# Fitting a minibinder to UDP-N-acetylmuramate--alanine ligase

A proline sits in a helix of UDP-N-acetylmuramate--alanine ligase, its ring neighbored by leucines, glutamines and aspartates. This patch is the target for an 82-residue helical minibinder. Every structure and every verdict on binding here is computed, not measured.

Target sequence: MSDGSGTVEPLFTYGVLQTPDVQLDTFGRLLHGDHDTLPAFRLDDGESGDERGAPAANSHRRRILRHTGDPRDRVFGTVVRLSPDELDAADEYLMTGSRRISVVLASGLSAWVYVGA

Starting binder: SRERRRLRRLLRRLGYLSAEEVIEILIYLLKRYKYYKENGNEEMAQSAKNQFQNYYDKYPLSEKQREKVKKVDKEYYEKLLQ

The two are predicted to dock like this:
């Protein structure tokens, strides 16, 4: 049994977890939070997509978050707060190919973000 | 558990959104569209618009129910339906 009812974790979302029916299916609620930006990263198309083999059915799912180190790069998103159970649900939705790292957002907030393994 | 989350996902995909849930989703997307338009992020604004239109078309609401969404922001509501 999880004991995480009082603990929440900030997560910066920028992709499929922003989709309302994904949120309802995964968490049972819409995720509300503050808009923020992740500096020195860029969303790039396509390393996981085989553009020759099939059209990208979920092209936003195939975008790759890449650390560039260039302060002119940024990714827009939303910071949400999730319980440990909800983080487990997010991990499960994003499958085994994702991991969380800790980043500092433009607001100064530290948050989790999912990246490719 | 993973099995319970997968079952919940399956049941919801069978079309069990209430009218109140659809209204909540449309308001959420209207506010997201407004935010991204006002901050000049056309890509994310267009994504929010596409999602709004998909829910609006898939889950028909009565005129009274649509009014609940429209009154949040009439200008952006009308832009979302263009």
């Amino acid at each position: 049994m999880s004991d995480g009812s009082g603990t929440v974790e900030p997560l910066f979302t920028y992709g499929v977890l922003q989709t309302p029916d994904v949120q309802l299916d995964t968490f049972g609620r819409l995720l509300h939070g503050d808009h923020d930006t992740l500096p020195a990263f860029r969303l790039d198309d396509g390393e996981s997509g085989d553009e020759r083999g099939a059209p990208a059915a979920n092209s936003h799912r195939r975008r790759i978050l890449r650390h560039t180190g260039d302060p002119r790069d940024r990714v827009f998103g939303t910071v949400v707060r999730l319980s440990p159970d909800e983080l487990d649900a997010a991990d499960e939705y994003l499958m085994t190919g994702s991991r969380r790292i800790s980043v500092v957002l433009a607001s100064g907030l530290s948050a989790w973000v999912y990246v490719g393994a | 558990s993973r099995e319970r989350r997968r079952l919940r996902r399956l049941l919801r995909r069978l079309g069990y959104l209430s009218a109140e849930e659809v209204i909540e989703i449309l308001i959420y997307l209207l506010k997201r569209y407004k935010y991204y338009k006002e901050n000049g992020n056309e890509e994310m604004a267009q994504s929010a618009k596409n999602q709004f239109q998909n829910y609006y078309d898939k889950y028909p609401l009565s005129e009274k129910q649509r009014e609940k969404v429209k009154k949040v922001d009439k200008e952006y509501y009308e832009k979302l339906l263009q």

Each design is compared with the baseline, the best binder so far. Residues belong to the binder unless marked as the target's.

## 1. Positions 13, 17, 24 and 43

Problem: What do R13->E, L17->V, E24->N and E43->I do together?

Solution: Their predicted effect is strongly negative, and the binder cannot be placed reliably. In the baseline, E24 rests on target L30 and E43 forms a salt bridge with target R63, which isoleucine cannot do. That loss may contribute, but no swap is tested separately.

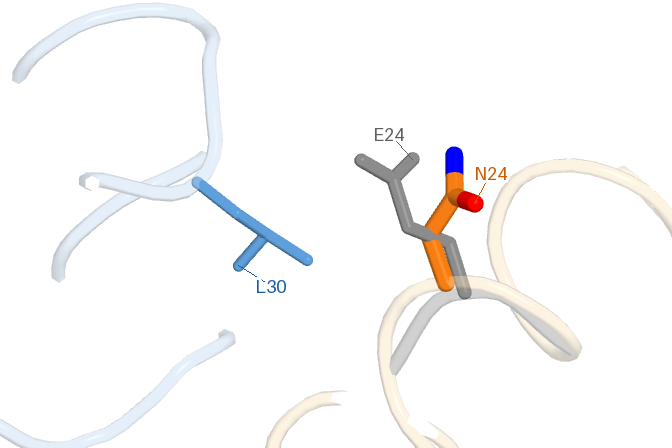
E24->N beside target L30, with the old side chain gray, the new one orange and the target blue. Dashes in these pictures mark polar contacts in a single prediction; a bond that most other predictions lack is treated as absent in the text.

## 2. Position 13

Problem: How does R13->M in the first helix fare?

Solution: The predicted effect is negative. Neither side chain holds a steady contact with the target. Elsewhere, N41 leaves target F76, and Y55 loses its hydrogen bond to the backbone of target D21. The contacts at position 13 do not explain these shifts.

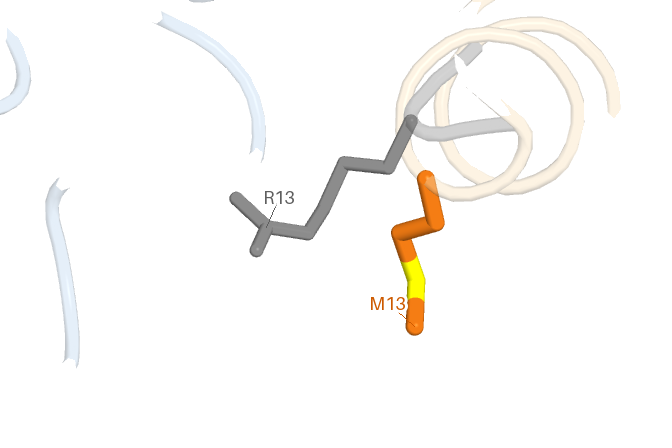
R13->M, with the old binder laid onto the new pose and no target residue close enough to draw.

## 3. Positions 16, 24, 28 and 32

Problem: What follows from Y16->F, E24->K, Y28->F and R32->E?

Solution: The combination has a negative predicted effect. Y28 packs against target P20, L30 and H32, and hydrogen-bonds to target Q23 and the L31 backbone. Phenylalanine, lacking the hydroxyl, keeps only the proline contact. K24 merely grazes target L30, while position 32 trades the target's Q18 backbone for its H35. The missing hydroxyl is one plausible cause among several.

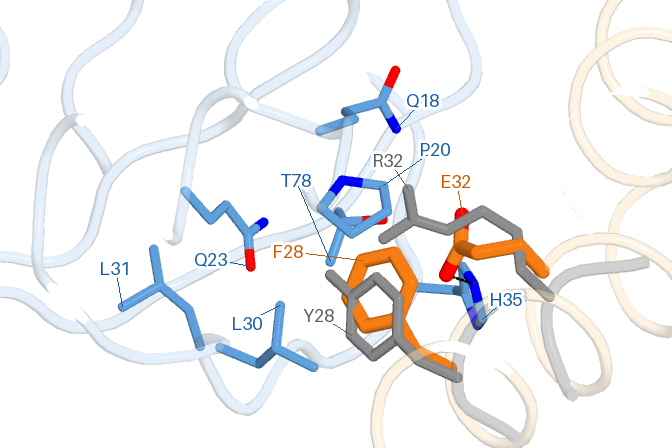
Y28->F and R32->E near target Q18, P20, Q23, L30 and H35.

## 4. Positions 5, 8, 35 and 36

Problem: Where do R5->K, R8->K, Y35->H and Y36->R lead?

Solution: To a large negative predicted effect, with no trustworthy binding arrangement. In the baseline, R5 pairs with target E92 and Y35 lies against target H35. The lysines preserve charge, so arginine's shape or the tyrosine rings may matter, though this design cannot distinguish them.

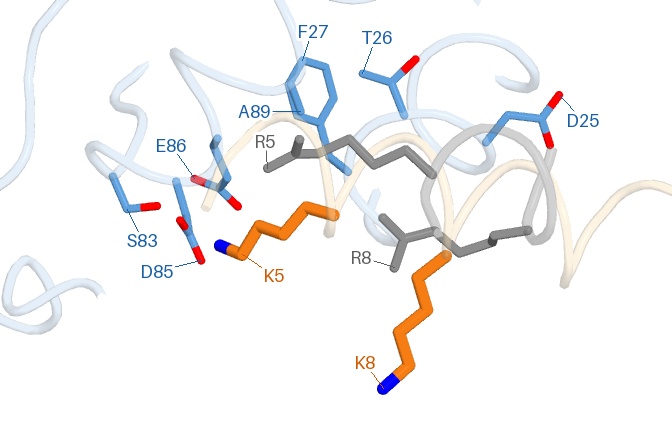
R5->K and R8->K, laid onto the earlier pose, near target D25, T26, F27 and A89.

## 5. Positions 25, 28, 37 and 56

Problem: How does the binder respond to I25->A, Y28->Q, K37->E and Y56->P?

Solution: The predicted effect comes out negative. I25 covers target P20, L24 and L30, whereas alanine reaches only the proline. Q28 retains a hydrogen bond to the target's L31 backbone but none of the ring's packing. Less hydrophobic coverage may be responsible, although P56 could also disturb the third helix.

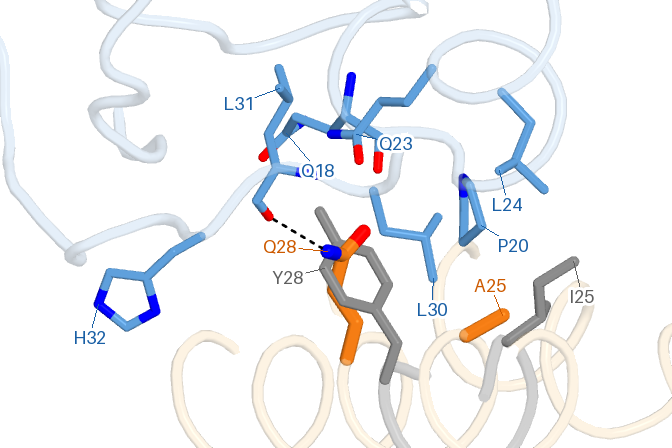
Y28->Q and I25->A around target P20, Q23, L24, L30 and L31.

## 6. Position 41

Problem: What does N41->Q do in the loop after the second helix?

Solution: It has a strongly positive predicted effect and becomes the baseline. Both amides pack against target F76, but glutamine is one methylene longer, which may let the binder settle differently. Y35 gains a hydrogen bond to the target's D36 backbone, and R12 a salt bridge to target D21. The design improves despite losing E43's salt bridge to target R63.

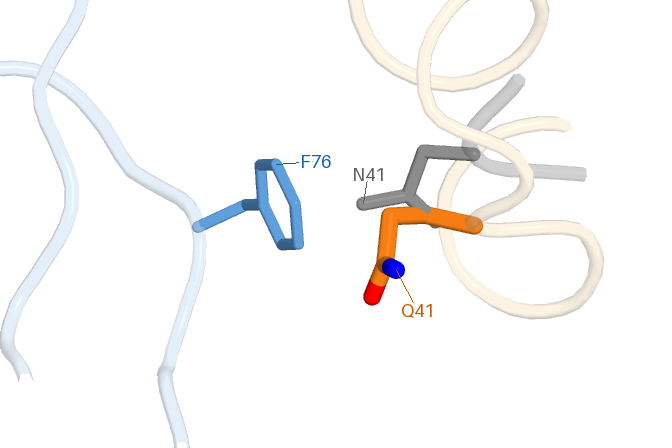
N41->Q beside target F76.

## 7. Position 28

Problem: What comes of Y28->W in the second helix?

Solution: The predicted effect is negative, and large. Tryptophan packs against target Q18, P20, Q23 and L30 and hydrogen-bonds to the target's L31 backbone, but gives up tyrosine's bond to target Q23. Y36 also comes off target F76. The bulkier ring may shift the helix, so touching more residues need not mean fitting better.

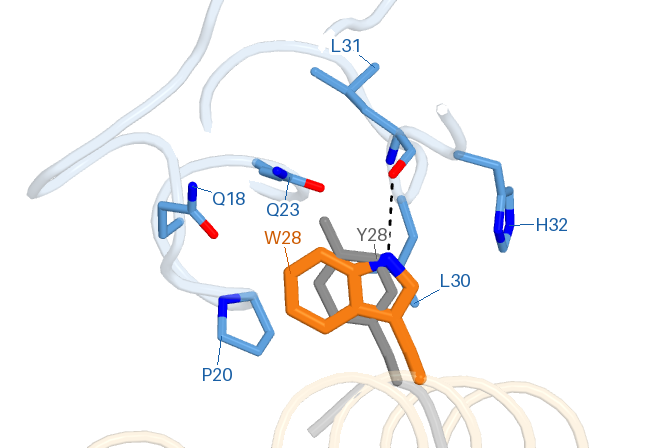
Y28->W among target Q18, P20, Q23, L30 and L31.

## 8. Positions 5, 12, 39 and 55

Problem: What happens with R5->V, R12->E, N39->D and Y55->R?

Solution: A sharply negative predicted effect leaves no dependable model of the complex. In the baseline, R12 forms salt bridges with target D21 and D25, where glutamate would probably be repelled. The swaps also replace R5 at target T26 and F27, N39 at target F76, and Y55 at target D21, so the cause stays open.

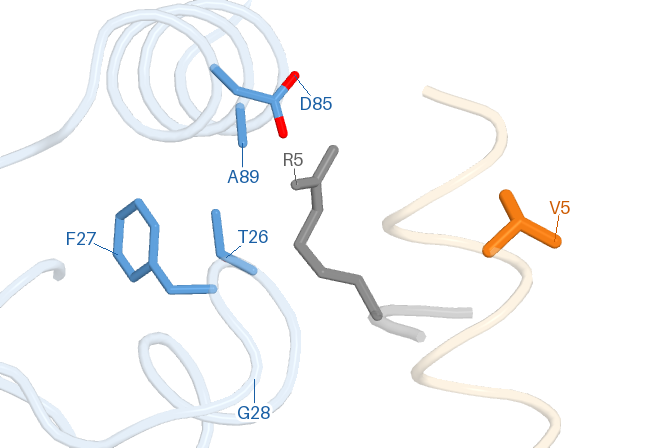
R5->V, laid onto the earlier pose, near target T26, F27 and G28.

## 9. Positions 5, 12, 24 and 35

Problem: How do R5->K, R12->I, E24->I and Y35->V perform?

Solution: Their predicted effect is heavily negative, and the binder's placement is uncertain. Isoleucines cannot reproduce R12's salt bridges or E24's hydrogen bond to target H32. Valine is probably too short to span target H35, F76 and G77 as Y35 does. Any of these losses could contribute.

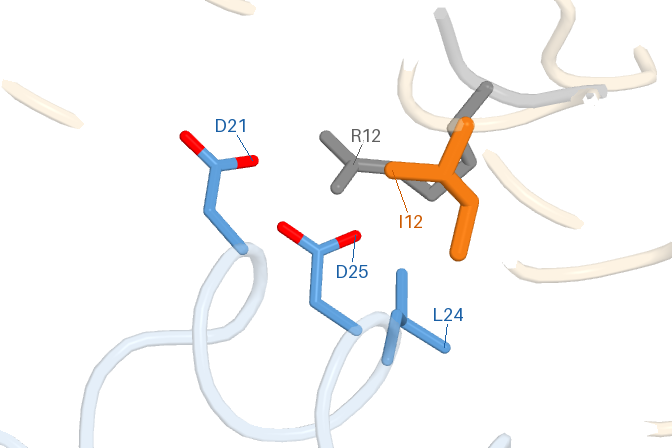
R12->I, laid onto the earlier pose, near target D21, L24 and D25.

## 10. Position 28

Problem: What is the result of Y28->L?

Solution: Leucine's predicted effect is negative. It only brushes target P20 and L30, where tyrosine packs, and cannot hydrogen-bond to target Q23. Together with the tryptophan result, this suggests that hydrophobicity alone is insufficient: the site seems to suit tyrosine's size and polar tip.

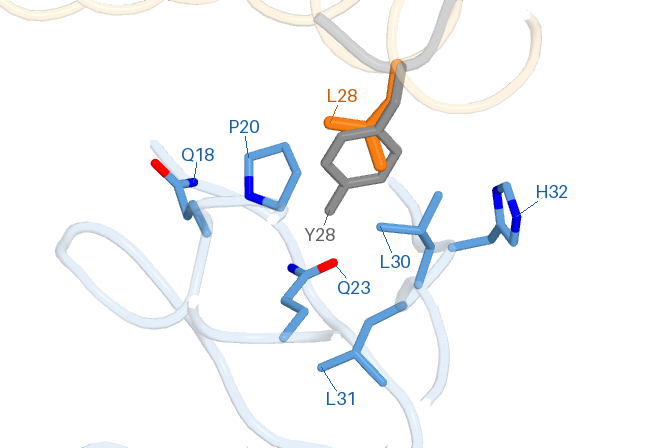
Y28->L near target P20, Q23 and L30.

## 11. Position 32

Problem: How does R32->Q in the second helix turn out?

Solution: The predicted effect is positive, and the swap joins Q41 in the baseline. Glutamine keeps the hydrogen bond to the target's Q18 backbone, so that bond needs no positive charge. Y36 now packs on target Q18 in arginine's place, and Q51 meets target T19, though R12 releases target D21. The shorter side chain may leave its neighbors more room.

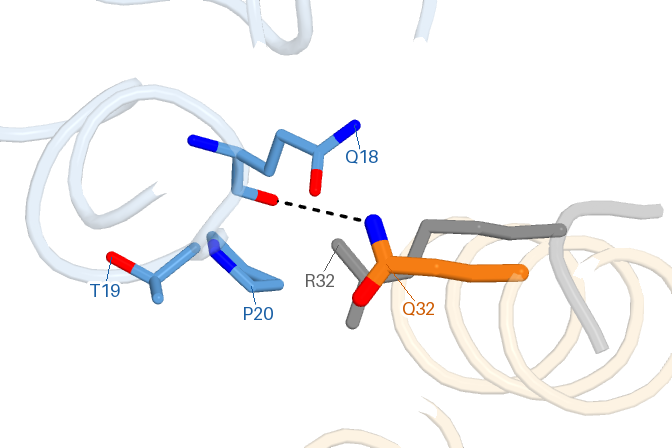
R32->Q beside target Q18, T19 and P20.

## 12. Position 25

Problem: What does I25->V do?

Solution: Its predicted effect is neutral, so the baseline stands. Valine loses touch with target L24 but still covers target P20 and L30. Those appear to be the more important partners for this branched side chain.

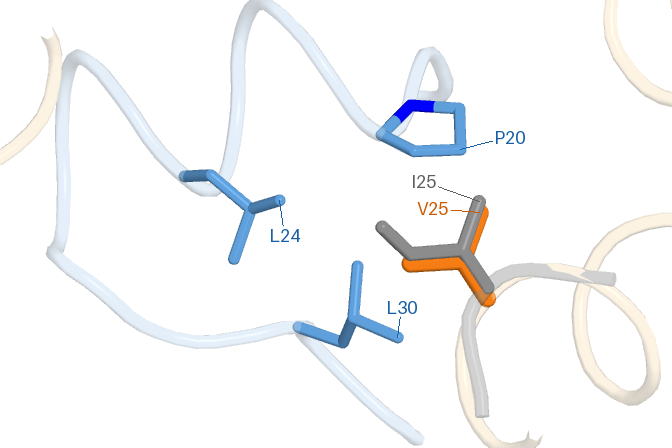
I25->V against target P20, L24 and L30.

## 13. Position 24

Problem: How does E24->L compare with the baseline?

Solution: The swap carries a negative predicted effect. Glutamate lays its carbon chain on target L30 and hydrogen-bonds to target H32. Leucine cannot make that bond and scarcely reaches target L30. A nearby leucine on the target does not necessarily call for a hydrophobic partner; reach and a polar end seem more useful here.

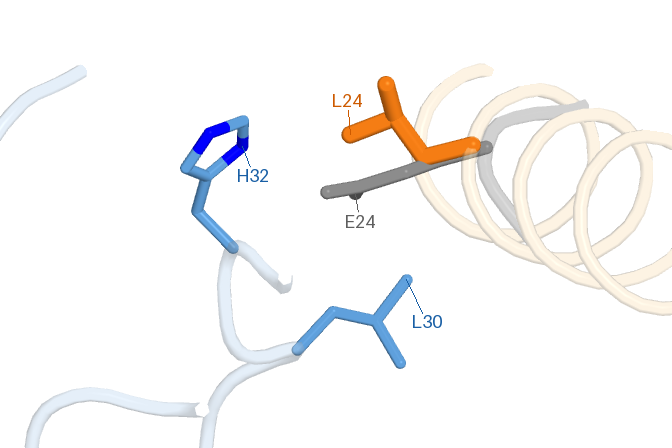
E24->L near target L30 and H32.

## 14. Positions 12, 29, 43 and 55

Problem: What do R12->Y, L29->F, E43->D and Y55->W bring?

Solution: They bring a strongly negative predicted effect. Y12 packs on target D21, L24 and D25 but lacks arginine's hydrogen bond to the target's L24 backbone. F29 stays on target P20. The shorter D43 loses the salt bridge to target R63, and W55 the hydrogen bond to target D21. Y28 also lets go of target Q23 and L30. Added bulk may pry the interface out of register.

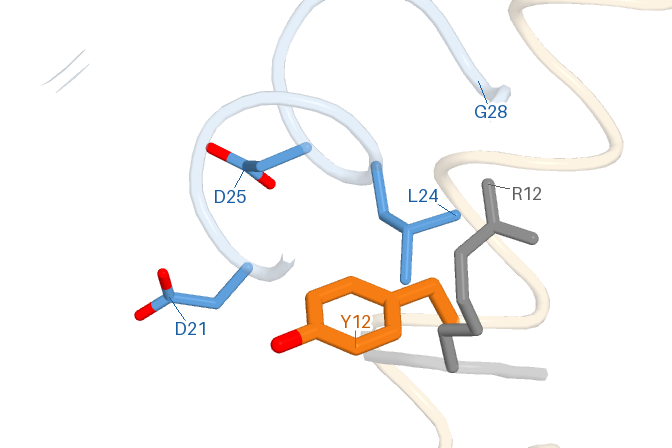
R12->Y near target D21, L24 and D25.

## 15. Position 35

Problem: What does Y35->H do by itself?

Solution: The negative predicted effect is large. Tyrosine packs on target H35, F76 and G77 and hydrogen-bonds to the target's backbone at D36 and G77. Histidine retains only the contact with target H35, apparently too short to bridge these strands. This swap may also have contributed in design 4.

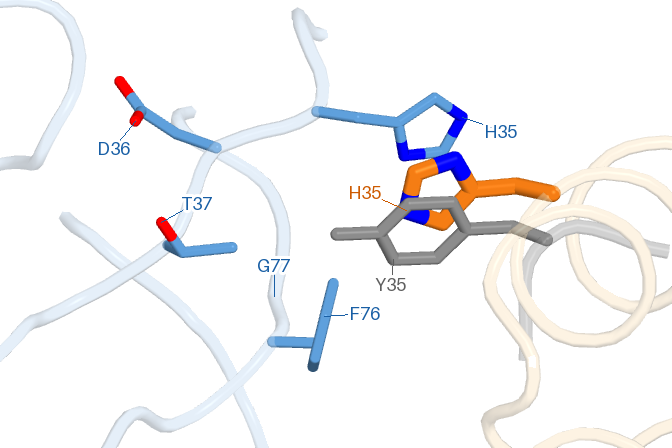
Y35->H near target H35, D36, F76 and G77.

## 16. Position 17

Problem: What is the outcome of L17->M, in the loop after the first helix?

Solution: The predicted effect is essentially neutral, and the baseline is kept. Neither residue contacts the target consistently, which fits a tolerated exchange of similar hydrophobic side chains.

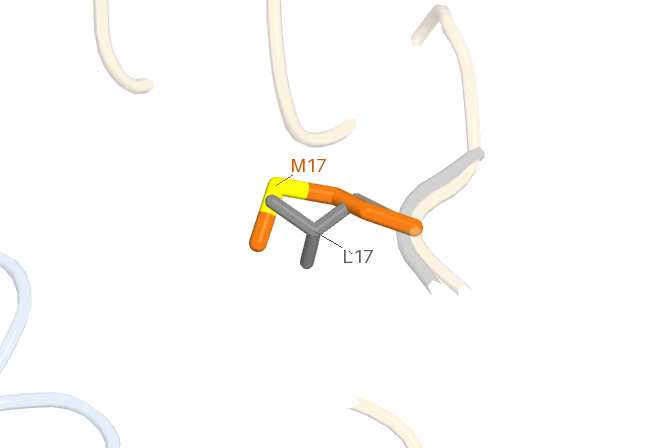
L17->M, with no target residue close enough to draw.

## 17. Positions 17, 21, 25 and 44

Problem: How do L17->M, E21->K, I25->V and M44->P fare together?

Solution: Their predicted effect is positive, and all are kept. M17 and K21 graze target L24, V25 covers target P20 and L30, and P44 makes no lasting contact. In the first helix, R5 pairs with target E92, R8 packs on target G28, and R12 returns to target D21.

Since M17 and V25 are each neutral alone, the gain may come from K21, P44 or the combination. Lysine could suit the acidic target surface, and proline could steady the start of the third helix, but neither is isolated.

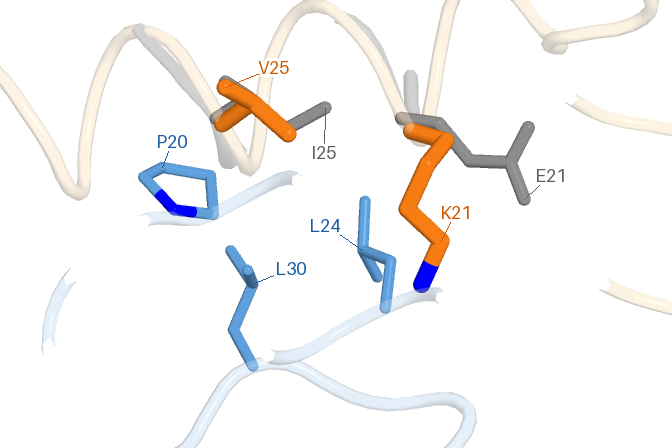
I25->V and E21->K near target P20, L24 and L30.

## The resulting binder

Design 17 is the overall best, with a confidently modelled interface and predicted binding far better than the start. It carries L17->M, E21->K, I25->V, R32->Q, N41->Q and M44->P.

Final binder: SRERRRLRRLLRRLGYMSAEKVIEVLIYLLKQYKYYKENGQEEPAQSAKNQFQNYYDKYPLSEKQREKVKKVDKEYYEKLLQ

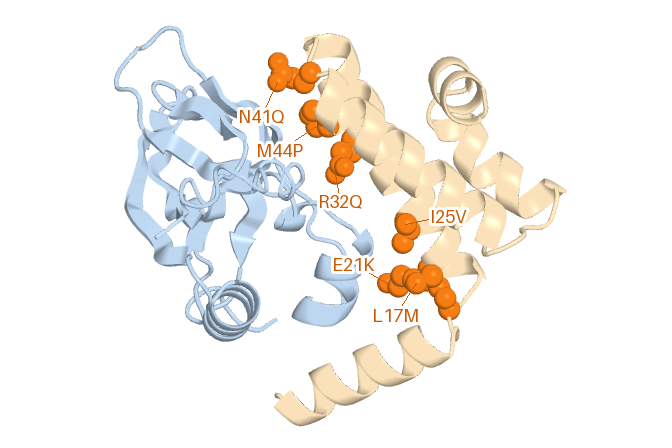
The final complex, with the target pale blue, the binder pale orange and side chains that differ from the start as orange spheres.

## What does this target want?

The predictions favor a second helix with two tyrosine anchors. Y28 covers target P20 and L30 while hydrogen-bonding to target Q23, and Y35 reaches across target H35 and F76 to the D36 backbone. Isoleucine or valine at 25 joins L29 on the target's proline.

Around this core, they favor polar side chains of suitable length: glutamate at 24 for target H32, glutamine at 32 for the target's Q18 backbone, and glutamine at 41 for target F76, alongside Y36 and N39.

The best model also pairs R5 with target E92, R12 with target D21 and D25, E43 with target R63, and Y55 with target D21. Support for these is less direct, since they are only changed in groups.

The predictions argue against tryptophan or leucine at 28, histidine at 35, leucine at 24 and methionine at 13. At this site, they disfavor trading a well-placed polar tip for bulk or hydrophobicity alone.